# Side-chain choices for an antibody Fv against an actinomycete protein

The target is an amino acid adenylation domain-containing protein from Actinomycetes.

Target sequence: MTPVEERIAALWREVLGPDLASGTVIGVEDDFFTLGGTSMQAMALVQRLREEFGVAVGLSALLADATPGGIGAAVTAAGGALRS

Starting Fv, with VH and VL each numbered sequentially: VH: EVQLLESGGGLVQPGGSLRLSCAASGFTFSDVRMSWVRQAPGKGLEWVSSIRSDRGSIYYADSVKGRFTISRDNSKNTLYLQMNSLRAEDTAVYYCARGLVSYSDDELSNIVWGQGTTVTVSS VL: QAVLTQPASLSASPGASASLTCTLRSGIGVLSNLIYWYQQKPGSPPQYLLRYVSDILKQQGSGVPSRFSGSKDASANAGILLISGLQSEDEADYYCMIKHDRLKVFGGGTKLTVL

Structure prediction before any mutation:
């Protein structure tokens, strides 16, 4: 995974919280909804993506491809970059 | 005008091999997930395989695992399905399908299907 | 046990509404799953209609009329495709699909007759 994709996978883990089984490794193709993500958690994820990458990647991007790979592509297309 | 055109279908004996192609146009091929979906005569849809762009994420249905190989050539805008050890139950229309693009306008926010190519496995 | 179960057929009158159900296997919860819907007319490839998680998290396919909509019945563990104002051109086979264990799984399909 790229650094952007690795950061997005970490956001998956943070947003899903204790609902995500301990020791779960989130790969580039692991779908947010298949991992148990709810609509409310998807809204929280969108907020985190704006904060982390400085771009407006919305719910439509999650509907298209709700994986670290898919969201990474959307972030890059919107001109987003890692922030510290 | 997004277009997908499958080819390479035909009649083949059990145990034989066949390679399907899907020529893509009207979108940036390298950015999207591609899939093969088949439909046996008079039956429903069965997903066969998917491939993510350059990330090597490849998945197969259990019914074809070990016999079929999905690949893509982004320089030719072409998706492939190599089918080996063919069985009668592989007889179907094979559709190429493009996944959604996560940030696109109406045309690119749609799932697009090809017309299909027919594979018949018979003695 | 099938992952998705759809009734084989459904009939409804022109101008009425049809509710097409897609029931998920016990152990797979409908509320967290993104449900895709496709239409297939005889002799044609399938066409994407829409996908649905909730009323705030859904997407209509390009060119798909607004009389097609998604919903869920949590008590039945089922996704629903609602077609209102039925027209003769809506006579088709309808498939649902979900991602399950990183694989895509289709329902068996429902043949909708408009008569």
């Amino acid at each position: 995974m790229t650094p952007v994709e690795e950061r997005i996978a970490a956001l998956w883990r943070e947003v899903l919280g204790p609902d995500l089984a301990s020791g779960t490794v989130i790969g580039v193709e692991d779908d947010f909804f298949t991992l148990g993500g709810t609509s409310m958690q998807a809204m929280a994820l969108v907020q985190r993506l704006r904060e982390e990458f400085g771009v407006a990647v919305g719910l439509s991007a999650l509907l298209a491809d709700a994986t670290p790979g898919g969201i990474g592509a959307a972030v890059t297309a919107a001109g987003g970059a890692l922030r510290s | 005008e997004v277009q997908l055109l499958e080819s390479g279908g035909g009649l083949v004996q059990p145990g034989g091999s066949l390679r399907l192609s899907c020529a893509a146009s009207g979108f940036t091929f390298s950015d999207v997930r591609m899939s093969w979906v088949r439909q046996a005569p008079g039956k429903g849809l069965e997903w066969v395989s998917s491939i993510r762009s350059d990330r090597g994420s490849i998945y197969y249905a259990d019914s074809v695992k070990g016999r079929f190989t999905i690949s893509r050539d982004n320089s030719k805008n072409t998706l492939y399905l190599q089918m080996n050890s063919l069985r009668a139950e592989d007889t179907a229309v094979y559709y190429c399908a493009r996944g959604l693009v996560s940030y696109s306008d109406d045309e690119l926010s749609n799932i697009v299907w090809g017309q299909g190519t027919t594979v018949t496995v018979s003695s | 046990q099938a992952v998705l179960t759809q009734p084989a057929s459904l009939s409804a009158s022109p101008g009425a509404s049809a509710s097409l159900t897609c029931t998920l296997r016990s152990g797979i919860g409908v509320l967290s799953n993104l449900i895709y819907w496709y239409q297939q007319k005889p002799g044609s490839p399938p066409q994407y209609l829409l996908r649905y998680v909730s009323d705030i998290l859904k997407q209509q396919g390009s060119g798909v009329p607004s009389r097609f909509s998604g919903s869920k019945d949590a008590s039945a563990n089922a996704g629903i495709l609602l077609i209102s104002g039925l027209q003769s051109e809506d006579e088709a086979d309808y498939y649902c699909m979900i991602k399950h264990d990183r694989l895509k799984v289709f329902g068996g399909g429902t043949k909708l007759t408009v008569l």

All structures and outcomes here are computed by a structural model, so they are likely effects that no measurement has verified.

## Candidate 1

VL Arg51, a framework residue, lies against target Leu63 and hydrogen-bonds to its backbone, while VL Ser54 hydrogen-bonds to target Ser39. What happens with VL Arg51Tyr and Ser54Ile?

Result: Predicted affinity is much lower, and the starting design remains the baseline. The model finds no reliable binding arrangement, possibly because those hydrogen bonds help position VL.

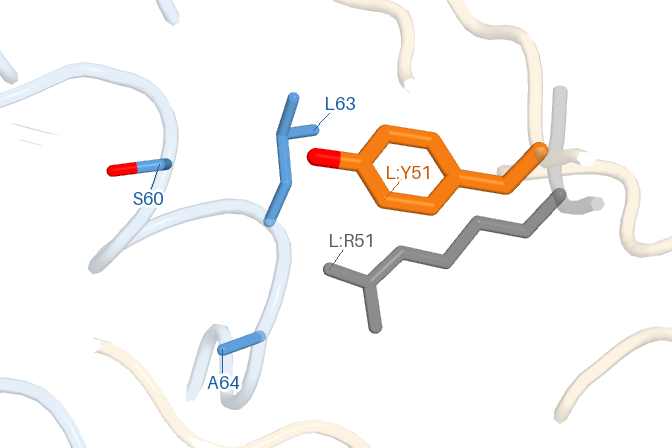
VL Arg51Tyr near target Ser60, Leu63 and Ala64, with the old side chain gray, the new one orange and target residues blue. Here and below, any dashes link polar atoms that lie close in one sampled model; the text follows the consensus of the predictions, so the two can differ.

## Candidate 2

VH Leu100 rests on target Ala64, and VL Ser32 on target Gly36. How do VH Leu100Pro and VL Ser32Gln fare?

Result: The pair is predicted to boost binding greatly, and both replacements enter the baseline. Each new residue keeps the old partner, so contacts do not explain the gain. Proline restricts the backbone and may hold CDR-H3 in a suitable shape, though its effect is not isolated.

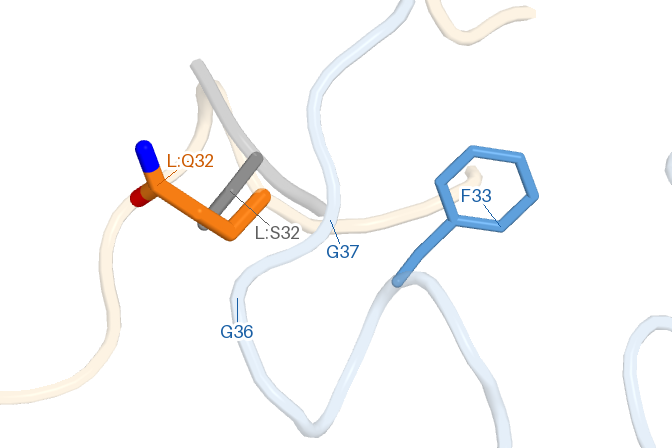
VL Ser32Gln beside target Phe33, Gly36 and Gly37.

## Candidate 3

VH Val101 only grazes target Ala64, while VL Gln32 sits against target Gly36. What follows from VH Val101Pro with the reversion VL Gln32Ser?

Result: The modelled interaction gets weaker, and the baseline stands. Contacts at both positions are essentially unchanged, leaving the cause unclear.

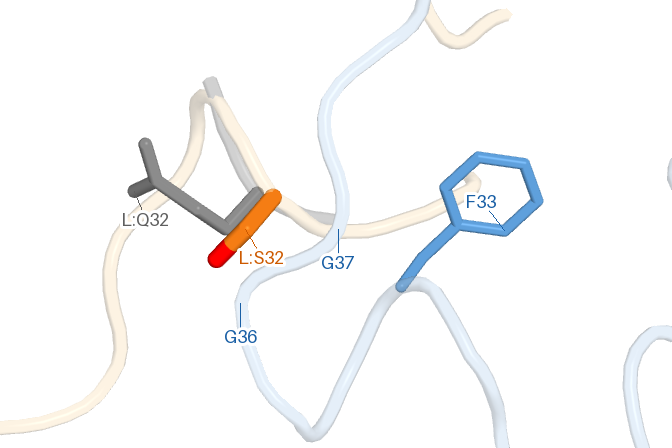
VL Gln32Ser beside target Phe33, Gly36 and Gly37.

## Candidate 4

VH Arg33, in CDR-H1, forms salt bridges with target Glu29 and Asp65, and VL Arg51 hydrogen-bonds to the backbone of target Leu63. Can the aromatic replacements VH Arg33Phe and VL Arg51Tyr serve here?

Result: The predicted effect is strongly negative, and neither is kept. The Fv cannot be placed with confidence, plausibly because neutral rings reproduce neither arginine's charge nor its hydrogen-bonding geometry.

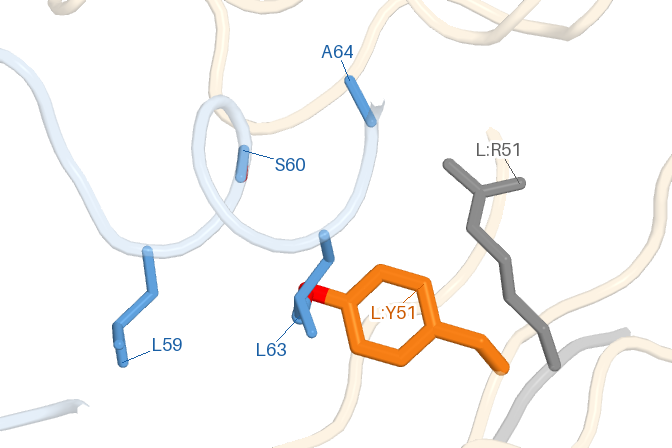
VL Arg51Tyr with target Leu59, Ser60, Leu63 and Ala64.

## Candidate 5

VH Arg33 pairs with target Glu29 and Asp65, and VH Arg55, in CDR-H2, with target Glu5. What do the smaller residues of VH Arg33Ala and Arg55Gly do?

Result: They are predicted to diminish binding and are set aside. Neither holds a steady contact, and VL Lys99 loses its salt bridge to target Asp31. A new backbone hydrogen bond between VH Ser102 and target Ala61 apparently cannot offset the lost charge pairing.

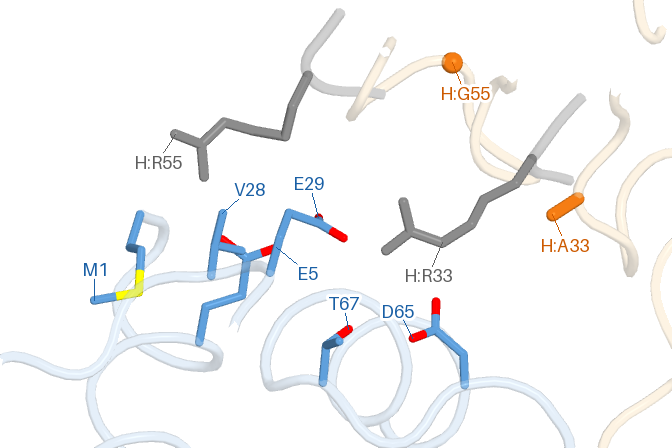
VH Arg33Ala and Arg55Gly with target Glu5, Glu29 and Asp65.

## Candidate 6

In the baseline, VH Arg52 forms salt bridges with target Glu5 and Glu29, while VH Ser102 skims target Ala61, Ala64, Gly70 and Ala74. What should we expect from VH Arg52Val and Ser102Asn?

Result: The modelled interaction gets much weaker, so the baseline stays. VH Asn102 hydrogen-bonds to the backbone of target Gly70, but VH Val52 meets target Glu29 without a balancing charge, and VL Lys99 loses its bridge to target Asp31. The electrostatic losses probably dominate.

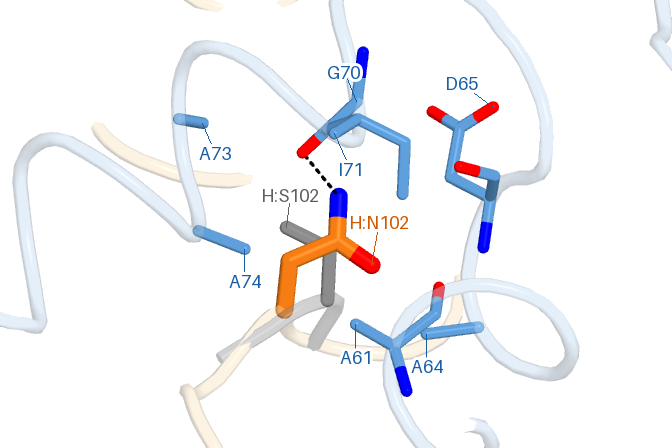
VH Ser102Asn among target Ala61, Ala64, Gly70 and Ala74.

## Candidate 7

VH Arg52 pairs with target Glu5 and Glu29, and VL Arg102, in CDR-L3, with target Asp30. Which way do VH Arg52Lys and VL Arg102Asn move the prediction?

Result: Predicted affinity is lower, and both are dropped. VH Lys52 bridges target Glu29 and Asp65, while VH Arg33 loses its own bridge to that glutamate. VL Asn102 no longer pairs with target Asp30. Either disturbance of the charge network could be responsible.

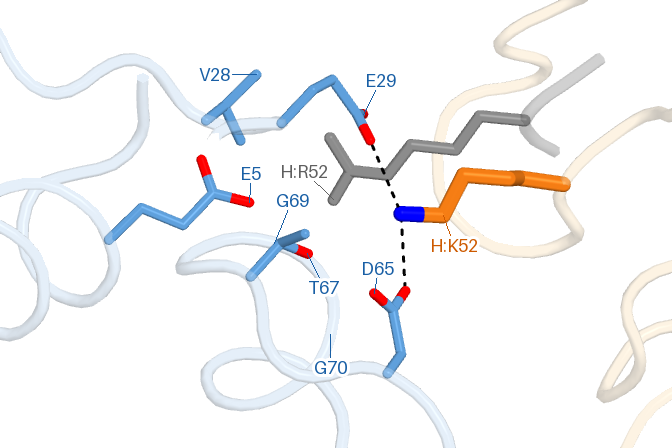
VH Arg52Lys near target Glu5, Glu29 and Asp65.

## Candidate 8

VH Ser53, in CDR-H2, has no lasting target contact, and VH Val101 just brushes target Ala64. What comes of VH Ser53Trp with Val101Pro?

Result: The predicted effect is positive, and both join the baseline. VH Trp53 lies over target Gly69 and Gly70, and VH Tyr59 gains a hydrogen bond to target Glu29, although VH Arg52 releases target Glu5. Glycines leave a helix surface open to a broad ring. Tryptophan thus seems the likelier contributor, since VH Pro101 hardly reaches the target, but neither is tested alone.

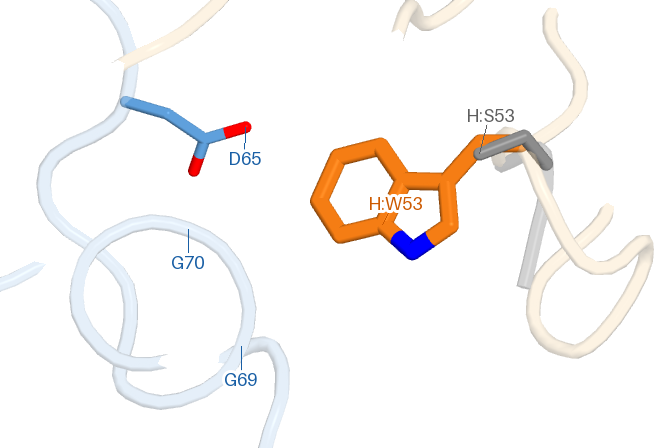
VH Ser53Trp with target Asp65, Gly69 and Gly70.

## Candidate 9

VH Arg52 now touches target Val28 and pairs with Glu29. VL Leu57, in CDR-L2, nestles among target Phe33, Ser39, Leu59 and Leu63. How does the model respond to VH Arg52Tyr and VL Leu57Val?

Result: Predicted affinity is far lower, leaving the baseline in place. No dependable pose emerges. Tyrosine removes a positive charge, and valine may be too short for the largely hydrophobic patch.

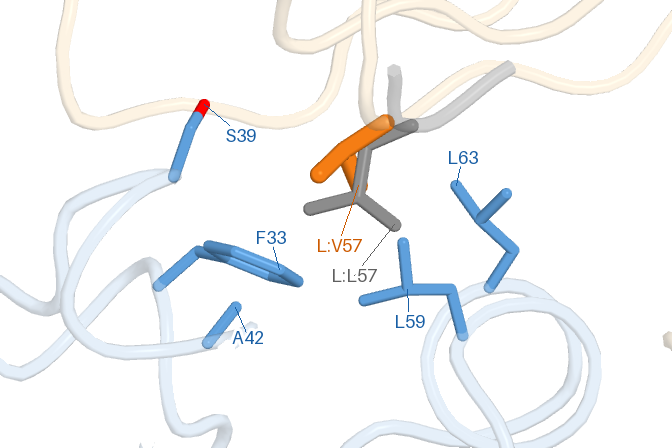
VL Leu57Val among target Phe33, Ser39, Leu59 and Leu63.

## Candidate 10

VH Ser102 now hydrogen-bonds to the backbone of target Gly70, while VL Leu57 occupies the patch around target Phe33, Leu59 and Leu63. What if we add positive charge through VH Ser102Arg and VL Leu57Arg?

Result: This is predicted to diminish binding sharply and is not carried forward. The model settles on no trustworthy complex. Although the target has acidic regions, burying arginine among its nonpolar residues is probably costly.

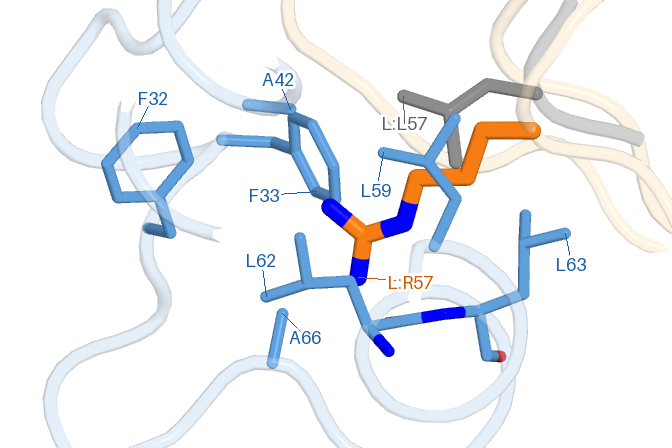
VL Leu57Arg, laid onto the earlier design's pose, near target Phe33, Leu59 and Leu63.

## Candidate 11

VH Arg33 bridges target Glu29 and Asp65, and VH Ser102 bonds to the backbone of target Gly70. What is the effect of VH Arg33Pro and Ser102Pro?

Result: The modelled interaction becomes far weaker, and the baseline holds. VH Pro102 meets target Ala73 and Ala74, but VH Pro33 has no stable partner. VH Trp53 also leaves target Gly70, and VL Lys99 loses its bridge to target Asp31. The missing salt bridges are a likely cause.

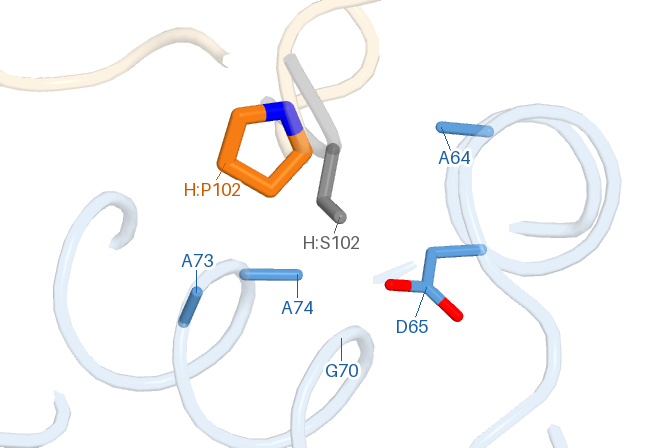
VH Ser102Pro near target Gly70, Ala73 and Ala74.

## Candidate 12

VL Arg51 hydrogen-bonds to the backbone of target Leu63, part of the hydrophobic patch under VL Leu57. Where do VL Arg51Gly and Leu57Asp take us?

Result: The predicted effect is large and negative, so both are discarded. The binding geometry is uncertain, but glycine has no side chain to donate the hydrogen bond, and aspartate would probably pay heavily to shed water in that patch.

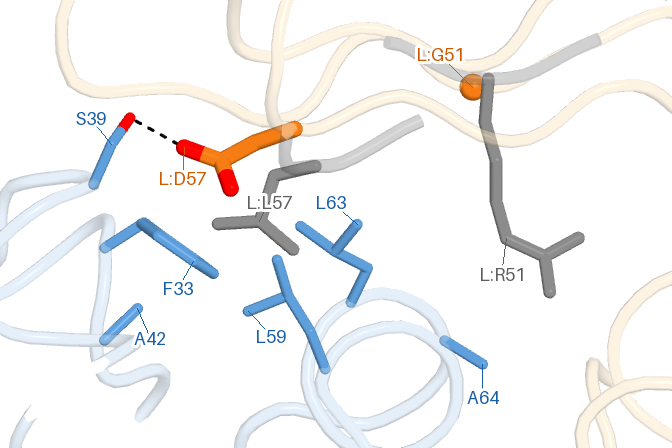
VL Leu57Asp and Arg51Gly with target Phe33, Leu59, Leu63 and Ala64.

## Candidate 13

VH Pro101 makes only glancing contact with target Ala64, as VL Tyr36 does with target Leu63. Do VH Pro101Ala and VL Tyr36Arg help, hurt or change nothing?

Result: Predicted affinity is lower, and the baseline is retained. Both new residues merely graze target Ala64. VH Tyr59 loses its hydrogen bond to target Glu29, while VH Ser102 and Ser104 gain bonds to target Ala74 and Ser60, respectively. These mixed changes offer no clear explanation.

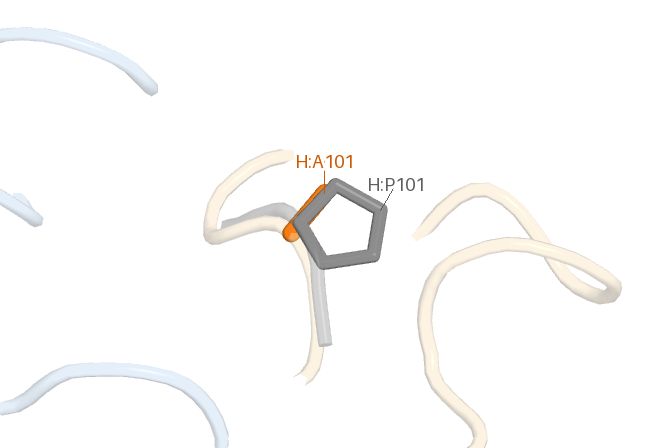
VH Pro101Ala, with no target residue close enough to be drawn.

## Candidate 14

VH Ser102 hydrogen-bonds to the backbone of target Gly70, and VL Gln32 now lightly brushes target Phe33, Thr34 and Gly36. What happens with VH Ser102Tyr and VL Gln32Ser?

Result: The modelled interaction gets stronger, making this the baseline. VH Tyr102 trades the hydrogen bond for packing against target Ala73 and Ala74, and VL Ser32 rests on target Gly36. The small helical alanines plausibly offer the ring a nonpolar shelf, though the reversion may also contribute.

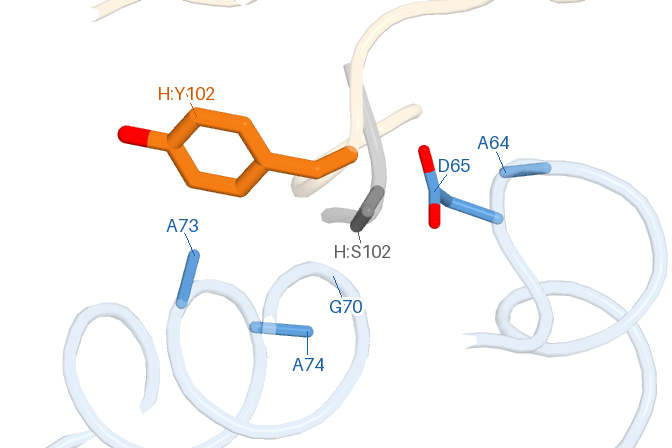
VH Ser102Tyr beside target Gly70, Ala73 and Ala74.

## Candidate 15

VH Ser57, in CDR-H2, hydrogen-bonds to target Glu29, and VL Leu57 contacts target Phe33, Leu59 and Leu63. How do the larger residues of VH Ser57Glu and VL Leu57Tyr compare?

Result: They are predicted to diminish binding greatly, and neither stays. VH Glu57 lies against target Val28 and Glu29, and VH Tyr59 loses its hydrogen bond to the latter. VL Tyr57 reaches target Ser39 and Ala42 but leaves Leu59. Charge repulsion and an altered hydrophobic fit may both matter.

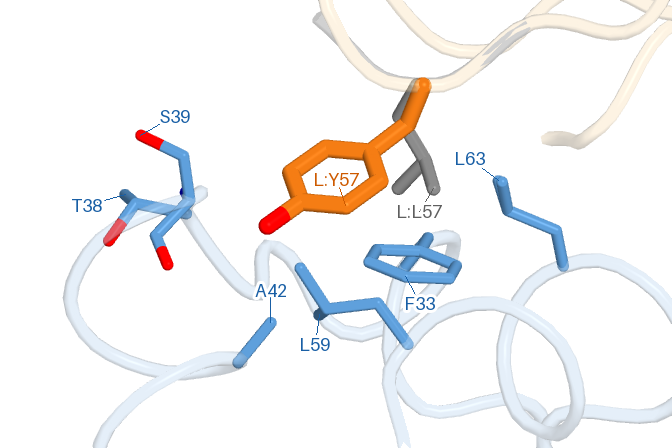
VL Leu57Tyr, with the old binder laid onto the new pose, among target Phe33, Ser39, Ala42, Leu59 and Leu63.

## Candidate 16

VH Arg33 pairs with target Glu29 and Asp65 and hydrogen-bonds to Thr67, while VL Ser32 touches target Gly36. What do VH Arg33Lys and VL Ser32Ile bring?

Result: Predicted affinity is much lower, so the baseline remains. VL Ile32 still touches target Gly36, and VH Lys33 keeps the salt bridges but lacks the bond to target Thr67. VH Trp53, Tyr59 and Tyr103 also lose interactions. Arginine's branched, planar tip may organize this region in a way that charge alone cannot, although isoleucine could share the blame.

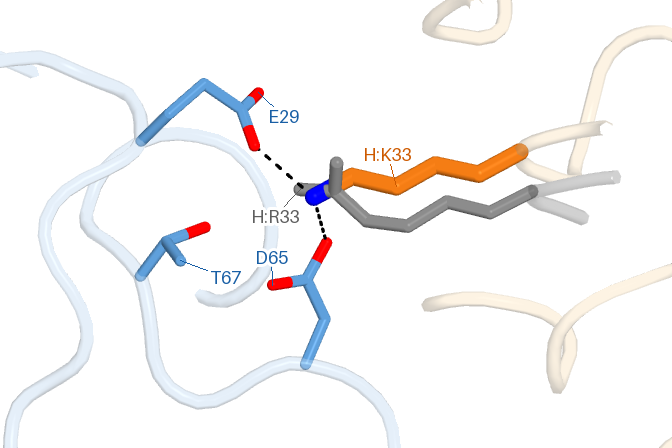
VH Arg33Lys with target Glu29, Asp65 and Thr67.

## Candidate 17

VH Ser57 hydrogen-bonds to target Glu29, and VL Val53 leans on target Phe33. How do VH Ser57Asp and VL Val53Ile turn out?

Result: The predicted effect is negative, and the pair is left behind. VL Ile53 keeps the contact with target Phe33, but VH Asp57 puts a negative charge beside target Glu29, which loses its hydrogen bond with VH Tyr59. Repulsion is a reasonable explanation.

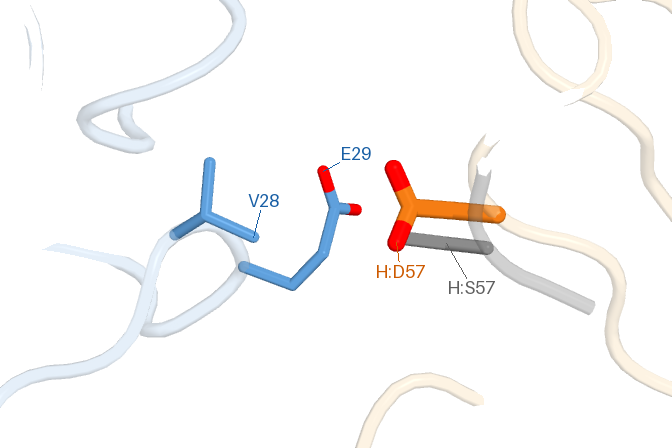
VH Ser57Asp next to target Val28 and Glu29.

## Candidate 18

VH Tyr102 covers target Ala73 and Ala74, and VL Ser32 meets target Gly36. What follows from VH Tyr102Pro and VL Ser32Ile?

Result: The modelled interaction gets weaker, and neither is adopted. VH Pro102 touches target Gly70 and Ala73 but not Ala74, while VL Ile32 stays on target Gly36. Proline may cover the helix less well than tyrosine, though isoleucine's share is unknown.

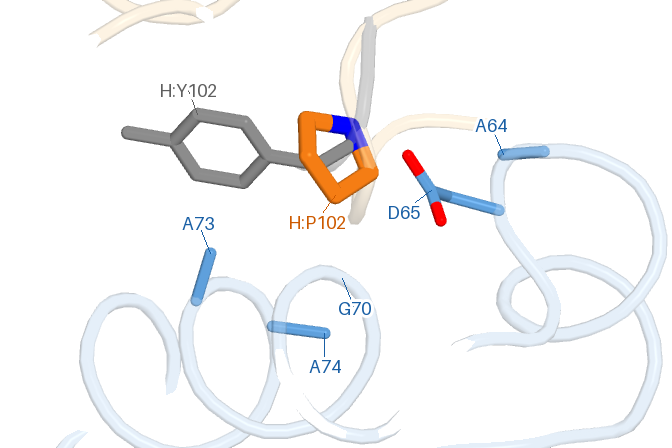
VH Tyr102Pro near target Gly70, Ala73 and Ala74.

## What this target wants from a binder

Candidate 14 ranks best overall, with much higher predicted affinity than the start. It carries VH Ser53Trp, Leu100Pro, Val101Pro and Ser102Tyr, and its VL is back to the starting sequence.

Final Fv: VH: EVQLLESGGGLVQPGGSLRLSCAASGFTFSDVRMSWVRQAPGKGLEWVSSIRWDRGSIYYADSVKGRFTISRDNSKNTLYLQMNSLRAEDTAVYYCARGPPYYSDDELSNIVWGQGTTVTVSS VL: QAVLTQPASLSASPGASASLTCTLRSGIGVLSNLIYWYQQKPGSPPQYLLRYVSDILKQQGSGVPSRFSGSKDASANAGILLISGLQSEDEADYYCMIKHDRLKVFGGGTKLTVL

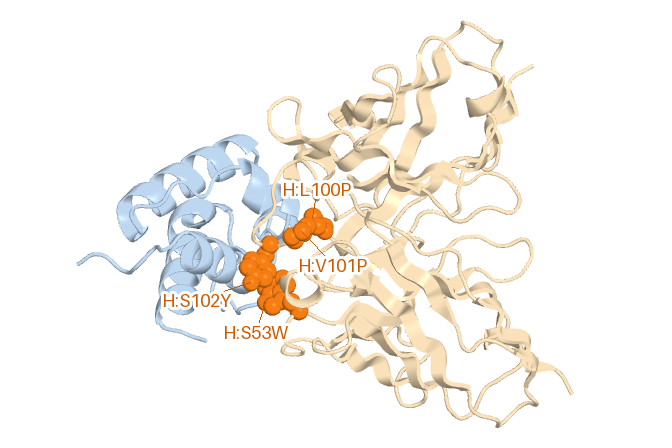
The whole final complex, with the target pale blue, the binder pale orange and side chains that differ from the start as orange spheres.

Because every candidate combines replacements, preferences at single positions are inferences. Opposite the target's acidic loops, the predictions favor positive side chains: VH Arg33 and Arg52 around target Glu29 and Asp65, and VL Arg102 and Lys99 at target Asp30 and Asp31. Neutral hydrogen-bond donors, VH Ser57 and Tyr59, complete the surroundings of target Glu29.

Against the target's helical glycines and alanines, they favor broad aromatic side chains, VH Trp53 and Tyr102, along with prolines at VH 100 and 101 that may steady CDR-H3. At the hydrophobic patch of target Phe33, Leu59 and Leu63, they favor VL Leu57, with VL Arg51 bonding to the target backbone alongside.

The predictions argue against replacing VH Arg33 or Arg52, even with lysine, against giving up VL Arg51, and against an acid at VH 57. At VL 57, they disfavor shorter, aromatic and charged side chains in place of leucine.